The target was a phage tail assembly protein from Rhodocyclales.

Target sequence: MDTKTITLETPLPRGETKIDSLTLRKPNVGALRGVSLRALLDMEANAIATVLPRISEPCLVAAEINTMAAPDLLQTGMVIAGFFLPREALAEANASVGSLT

Starting minibinder: SAKELAVYVAKKPIEALIEALLAELDKKDKKDKEVKKKKKIAKEALEKLEKADSAKELKNVLKDLKSVVSNAFKKFYNDILKFVKAIMNQ

A model of the two together, with the target as the first chain:
């Protein structure tokens, strides 16, 4: 299973601790339910926010995603879009995107 | 081709970056000469982006944006640049 880890520029508070990184997995058909692949590839914030809790570790809740800083949300969108590139195009690009920690 | 698809996909985060930068500049004093200059650079970069069809052209758009990128978006900018450079080296 393809996964990529990102470090959040603005850690998300969770109780007395912080979420400072996310590991995202490649979305399966279930994770894409009700979400346009076109909207994800276009970096639309609503599409990213819908898929993100379905594929993130730790699993985020809507309140946390709604407070995510724009650079971090766009970063997750870039990672998600990268999962859908052909493997030949992905070899070096995925390494670049996924190694943001 | 796989390279052409990677270029097409790379255009989307660049567009999102430019729109985010313009939104930041729209919150500032419109009469400020530096704000006007940065907005012009960003808008021209968006026009170039729409016409770009190669990784080299995408890299040139990113070079034009370097002076406009705020600290908040610097990490995202750098990761886009790494992605575009990876396409070029394939």
């Amino acid at each position: 299973m393809d996964t990529k880890t990102i470090t959040l520029e603005t850690p998300l508070p969770r109780g007395e601790t912080k979420i400072d990184s996310l590991t995202l997995r490649k979305p399966n058909v279930g994770a894409l339910r009700g979400v346009s692949l076109r909207a994800l590839l276009d970096m639309e914030a609503n599409a990213i926010a819908t898929v993100l809790p379905r594929i993130s570790e730790p699993c985020l809740v809507a309140a946390e995603i709604n407070t995510m800083a724009a650079p971090d949300l766009l970063q997750t969108g870039m990672v998600i879009a990268g999962f859908f590139l052909p493997r030949e195009a992905l070899a070096e690009a995925n390494a670049s995107v996924g190694s943001l920690t | 081709s796989a390279k052409e698809l990677a270029v097409y996909v790379a255009k989307k985060p660049i567009e999102a970056l430019i729109e985010a930068l313009l939104a930041e500049l729209d919150k500032k004093d419109k009469k400020d000469k530096e704000v006007k200059k940065k907005k012009k650079i960003a808008k021209e970069a968006l026009e170039k982006l729409e016409k770009a069809d190669s990784a080299k052209e995408l890299k040139n758009v990113l070079k034009d944006l370097k002076s406009v990128v705020s600290n908040a978006f610097k990490k995202f900018y750098n990761d886009i640049l790494k992605f575009v450079k990876a396409i070029m080296n394939q």

All structures and binding changes here were computed by a model, not measured.

## Step 1: D79L

Following D79L, predicted binding was enhanced. On binder helix 4, Asp79 had hydrogen-bonded to the target's Gln75, whereas leucine packed against both Gln75 and Met78. A nonpolar side chain probably suited the neighboring methionine better. Binder Lys75 also gained contacts with target Thr7 and Glu9, though some packing was lost elsewhere. This variant became the baseline.

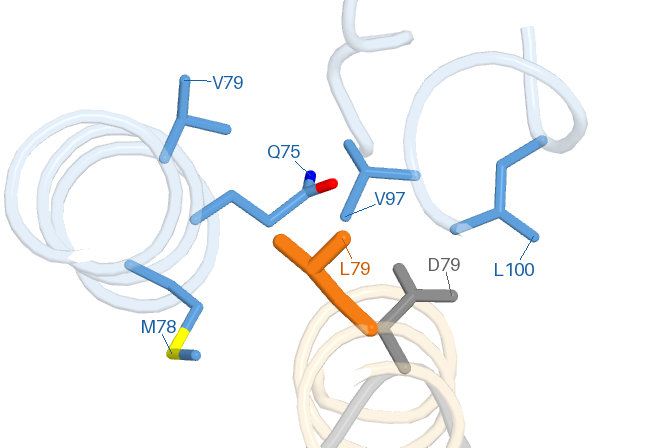
D79L near target Gln75, Met78, Val79, Val97 and Leu100, with the old side chain gray, the new one orange and target residues blue. Dashes in these pictures mark polar contacts in a single prediction; the discussion ignores those that don't recur across predictions.

## Step 2: K75S/F76T

With K75S/F76T applied, predicted binding was greatly reduced, and the model could not place the binder confidently. Binder Lys75 had formed a salt bridge with target Glu9, while Phe76 had lain against target Met43, Leu74, Gln75 and Met78. Losing either the charge or the ring could have been responsible. The baseline stood.

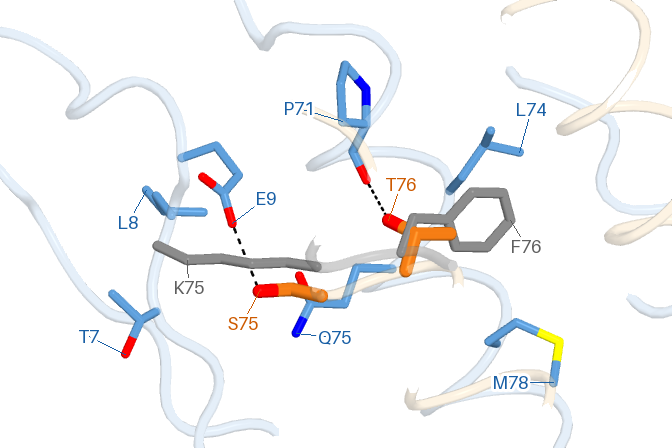
K75S/F76T beside target Thr7, Glu9, Leu74, Gln75 and Met78.

## Step 3: V9H/F76Y

V9H/F76Y was assessed as probably a better binder and became the baseline. On helix 1, histidine kept valine's contact with target Leu85 and also reached Leu41. Binder Tyr76 retained an aromatic ring against target Met43, Leu74 and Met78 but left Gln75. The swaps' contributions could not be separated.

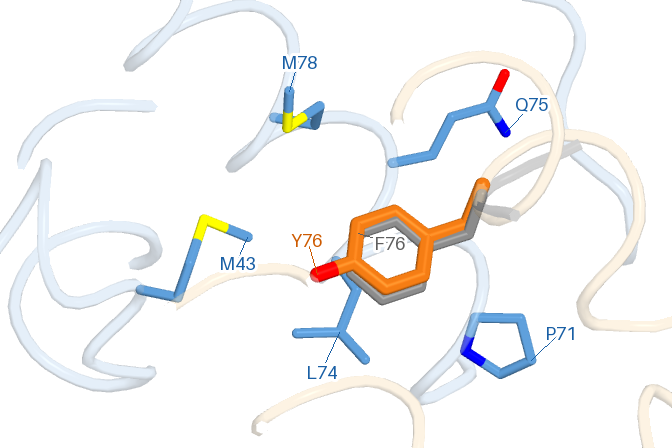
F76Y among target Met43, Pro71, Leu74, Gln75 and Met78.

## Step 4: Y76I

Variant Y76I, modelled against the target, showed a large loss in affinity and was dropped. Isoleucine still touched target Leu74 and Met78 but missed Met43, and binder Lys75 lost several contacts, including a hydrogen bond to the target's Glu9 backbone. Hydrophobicity alone seemed insufficient here without a ring's reach and flat face.

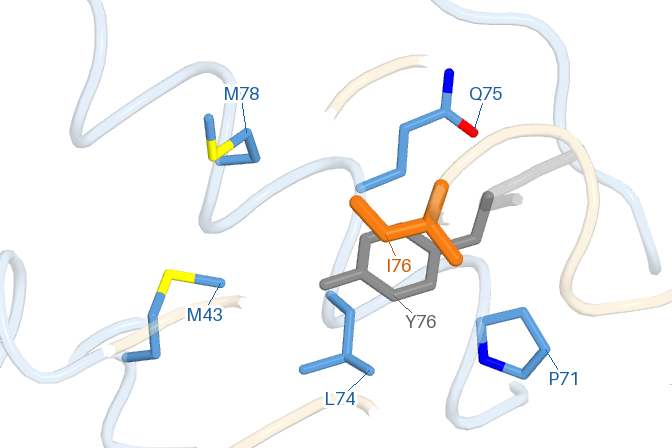
Y76I among target Met43, Pro71, Leu74, Gln75 and Met78.

## Step 5: F73V

Against the baseline, F73V was predicted to bind far worse and was discarded. Binder Phe73 had rested on target Ala70 and Pro71, but with valine no reliable complex emerged. Aromatic rings stack well on proline, and valine was probably too short to cover this patch.

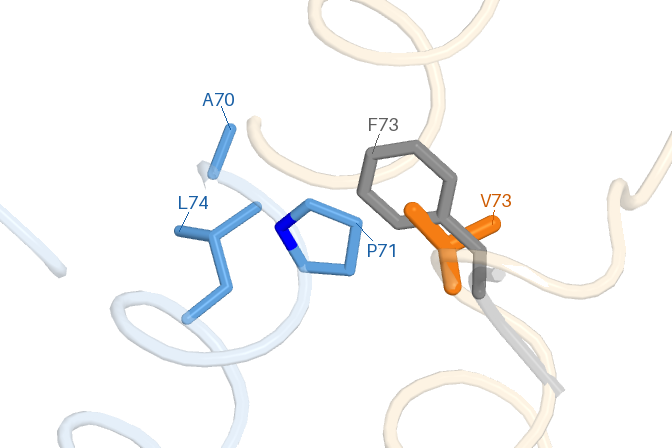
F73V overlaid on the baseline's pose, near target Ala70, Pro71 and Leu74.

## Step 6: A2V/L5E/L79I

The A2V/L5E/L79I variant was expected to bind much more weakly than the baseline, which stayed. Its placement was uncertain. Binder Ala2 had only grazed the target, Leu5 had made no consistent contact, and Leu79 had packed on target Gln75 and Met78. Either the new charge or branching close to the helical backbone might have hurt.

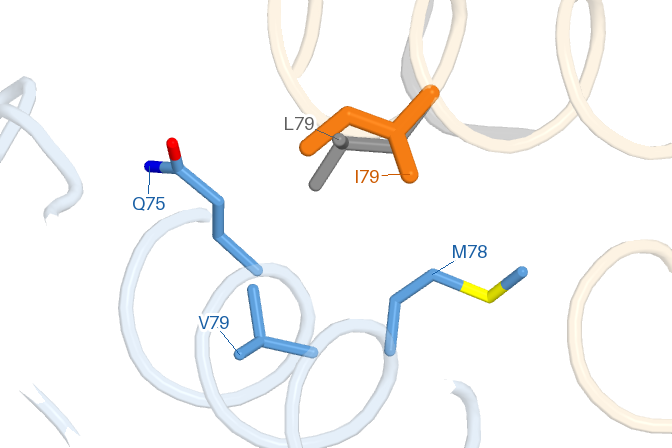
L79I overlaid on the baseline's pose, near target Gln75, Met78 and Val79.

## Step 7: F83Q

Following F83Q, predicted binding was essentially unaltered, and the baseline kept phenylalanine. The ring had packed against target Met78 and Leu85, whereas glutamine only brushed Met78 and Ala89. Binder Ile80 gained contact with target Met78, perhaps compensating. This ring appeared more dispensable than those at 73 and 76.

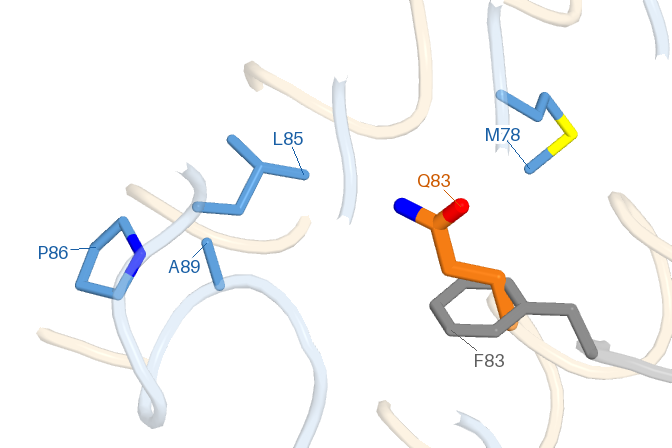
F83Q near target Met78, Leu85, Pro86 and Ala89.

## Step 8: F73T/K75L/Y76H

With F73T/K75L/Y76H applied, computed binding fell sharply, leaving no trustworthy pose. The swaps removed the ring over target Pro71 and the charge paired with target Glu9, and put a smaller, more polar ring at the position facing target Met43, Leu74 and Met78. The result agreed with steps 4 and 5 without isolating a cause. None was kept.

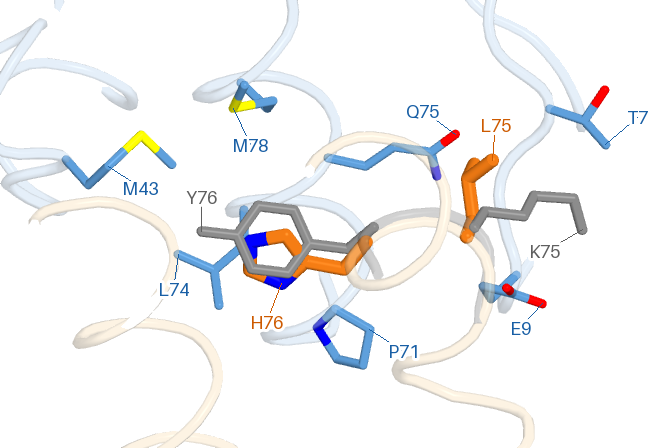
K75L/Y76H overlaid on the baseline's pose, near target Thr7, Glu9, Met43, Leu74 and Met78.

## Step 9: A20G/L79Y

A20G/L79Y was judged probably a far worse binder and was set aside. Binder Tyr79 kept leucine's contact with target Met78 but traded Gln75 for Val79, and Gly20 lost alanine's faint touch on target Leu74. The ring may have fitted poorly, or glycine may have loosened helix 1.

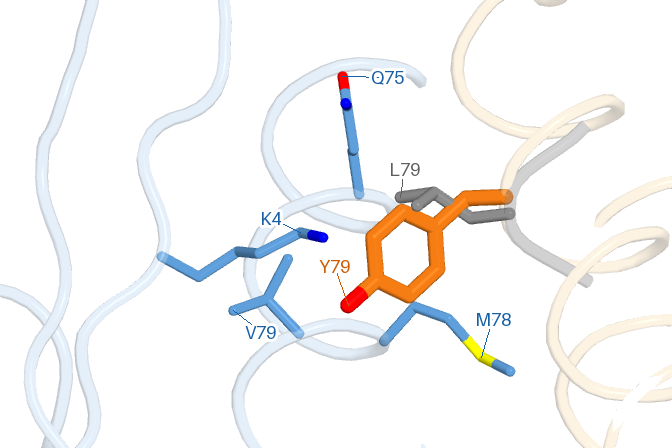
L79Y near target Lys4, Gln75, Met78 and Val79.

## Step 10: N71H

Variant N71H showed no real change in predicted affinity and was not adopted. Asparagine and histidine both merely skimmed target Glu9, suggesting a peripheral position. Binder Lys75 lost its hydrogen bond to that residue's backbone at no evident cost.

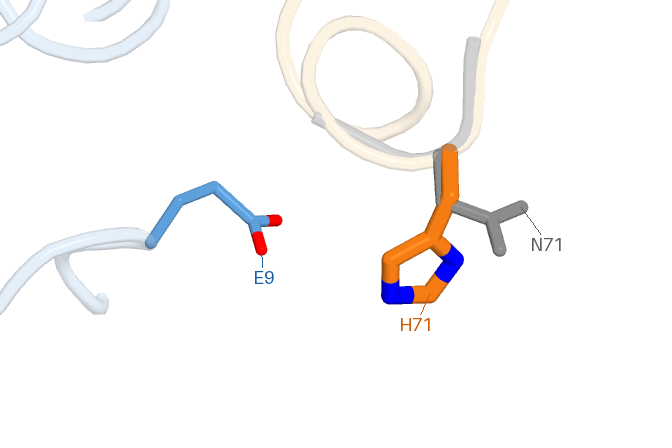
N71H beside target Glu9.

## Step 11: A2I/K12D

Relative to the baseline, A2I/K12D was computed to bind far worse, with no dependable docking, and was discarded. Binder Ala2 had lightly touched target Ala89 and Ala93, while Lys12 had lain against target Leu41 and Asp42. Aspartate could have repelled Asp42, although the bulkier Ile2 could also have contributed.

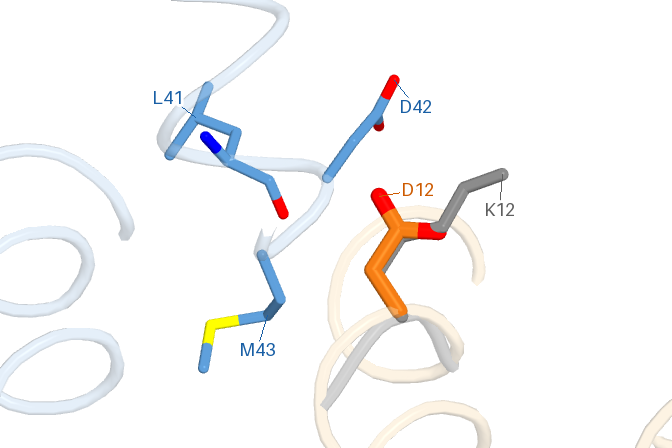
K12D overlaid on the baseline's pose, near target Leu41, Asp42 and Met43.

## Step 12: H9V/F73Y/N89S

The H9V/F73Y/N89S variant was expected to bind more strongly and became the baseline. The restored binder Val9 kept target Leu85 but gave up Leu41, and Tyr73 stayed on target Pro71 while leaving Ala70. Binder Ser89 grazed target Glu92, where asparagine had made no lasting contact, and binder Leu5 gained packing on target Leu85. These small shifts did not clearly explain the gain.

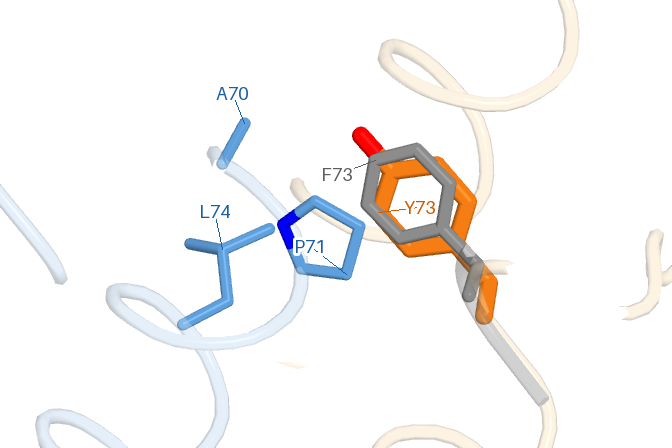
F73Y near target Ala70, Pro71 and Leu74.

## Step 13: S89D

Following S89D, modelled binding was about the same, so serine stayed. Aspartate lost serine's slight contact with target Glu92. That touch, near the end of binder helix 4, apparently contributed little.

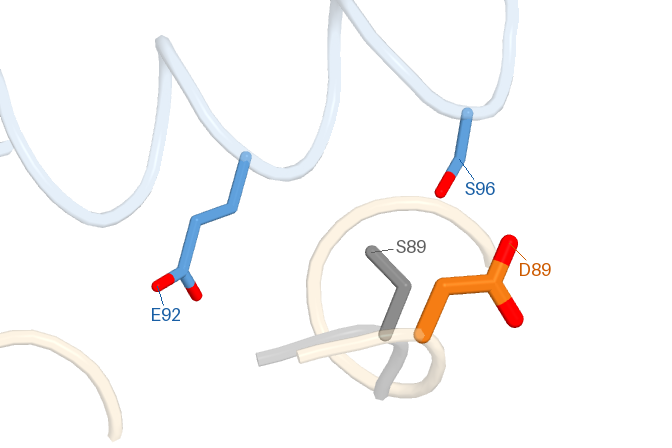
S89D near target Glu92 and Ser96.

## Step 14: K66E

With K66E applied, binding was predicted to be maintained, and the baseline was unchanged. Neither side chain at this helix 3 position engaged the target steadily, which probably explained why the charge reversal was tolerated. Binder Leu5 slipped off target Leu85 without apparent penalty.

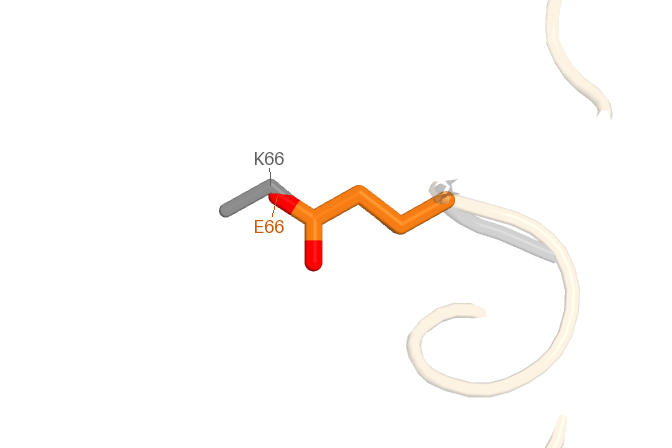
K66E, with no target residue close enough to draw.

## Step 15: K12Q/A72I/K75E

K12Q/A72I/K75E was assessed as probably a much worse binder, lacked a credible pose and was not kept. Binder Lys12 had contacted target Leu41 and Asp42, Ala72 had brushed target Glu9 and Pro71, and Lys75 had been salt-bridged to Glu9. Glutamate facing Glu9 was a plausible culprit, but so were the missing charge at 12 and the added bulk at 72.

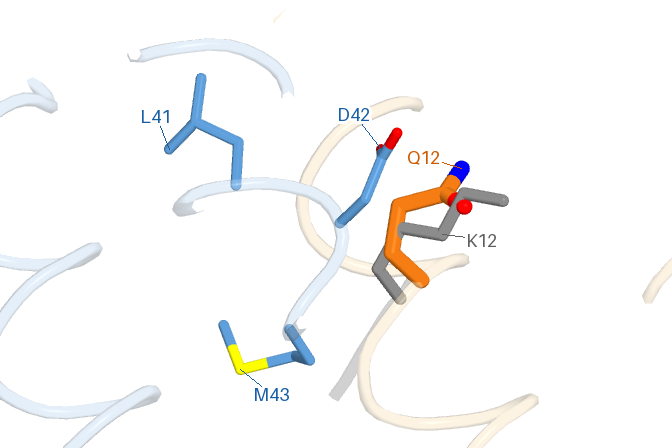
K12Q near target Leu41, Asp42 and Met43.

## Step 16: P13F

Variant P13F, modelled against the target, gained affinity and became the baseline. Phenylalanine kept proline's contacts with target Met43 and Met78 and extended to Ala81. It probably filled this nonpolar patch better, and removing proline may have regularized helix 1. Binder Tyr8 gained a hydrogen bond to target Asp42, while Ala6 and Ala16 took up contacts with target Leu90 and Met43 that binder Phe83 and Tyr76, respectively, lost.

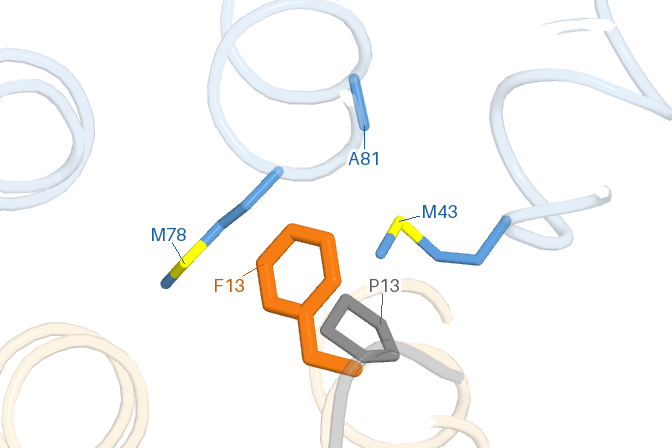
P13F against target Met43, Met78 and Ala81.

## Step 17: A2Y/K82E/Q90Y

Compared with the baseline, A2Y/K82E/Q90Y was predicted to bind worse and was dropped. Binder Tyr2 added target Ala89 to alanine's contact with Pro86, and Tyr90 packed on Ala89 as glutamine had. Glu82 lost lysine's packing against target Ser96 and Leu100, and binder Ala6 left target Leu90. These losses may have outweighed the added contacts.

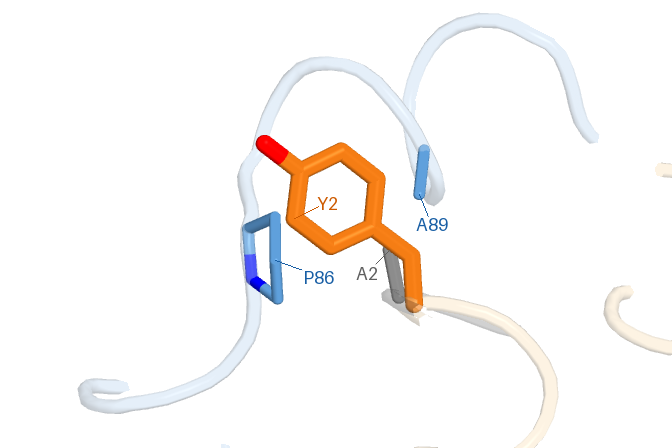
A2Y near target Pro86 and Ala89.

## The resulting design

The best design came from step 16 and carried P13F/F73Y/F76Y/D79L/N89S. It was predicted to bind far better than the start, with a confidently modelled interface.

Final sequence: SAKELAVYVAKKFIEALIEALLAELDKKDKKDKEVKKKKKIAKEALEKLEKADSAKELKNVLKDLKSVVSNAYKKYYNLILKFVKAIMSQ

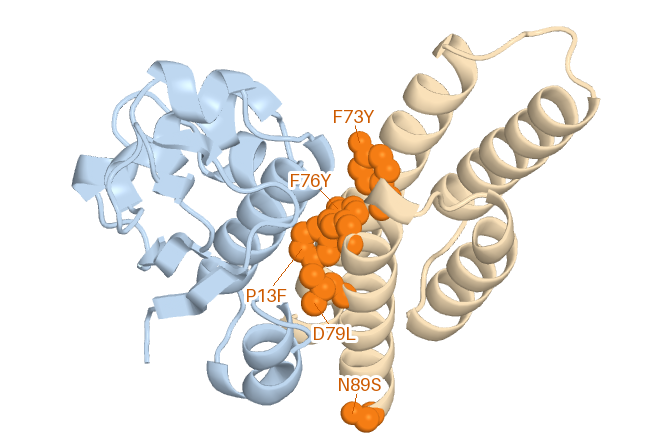
The final complex, with the target pale blue, the binder pale orange and side chains differing from the start as orange spheres.

## What the target wants

The predictions favored nonpolar packing from binder helices 1 and 4 around target Met43, Pro71, Leu74 and Met78. Single swaps gave the clearest support: phenylalanine at binder position 13, leucine at 79, and aromatic rings at 73 and 76, where phenylalanine and tyrosine both served. Binder Leu5 and Val9 also covered target Leu85.

At the edges, the predictions favored keeping binder Lys12 by target Asp42, Lys75 by target Glu9 and Lys82 by target Ser96 and Leu100, although these lysines were only changed alongside other residues. Binder positions 66, 71, 83 and 89 tolerated the swaps tried.

The clearest thing to avoid was a smaller branched side chain at 73 or 76. Acidic residues at 12, 75 or 82, and isoleucine or tyrosine at 79, also appeared in variants predicted to bind worse, but their individual effects remained unresolved.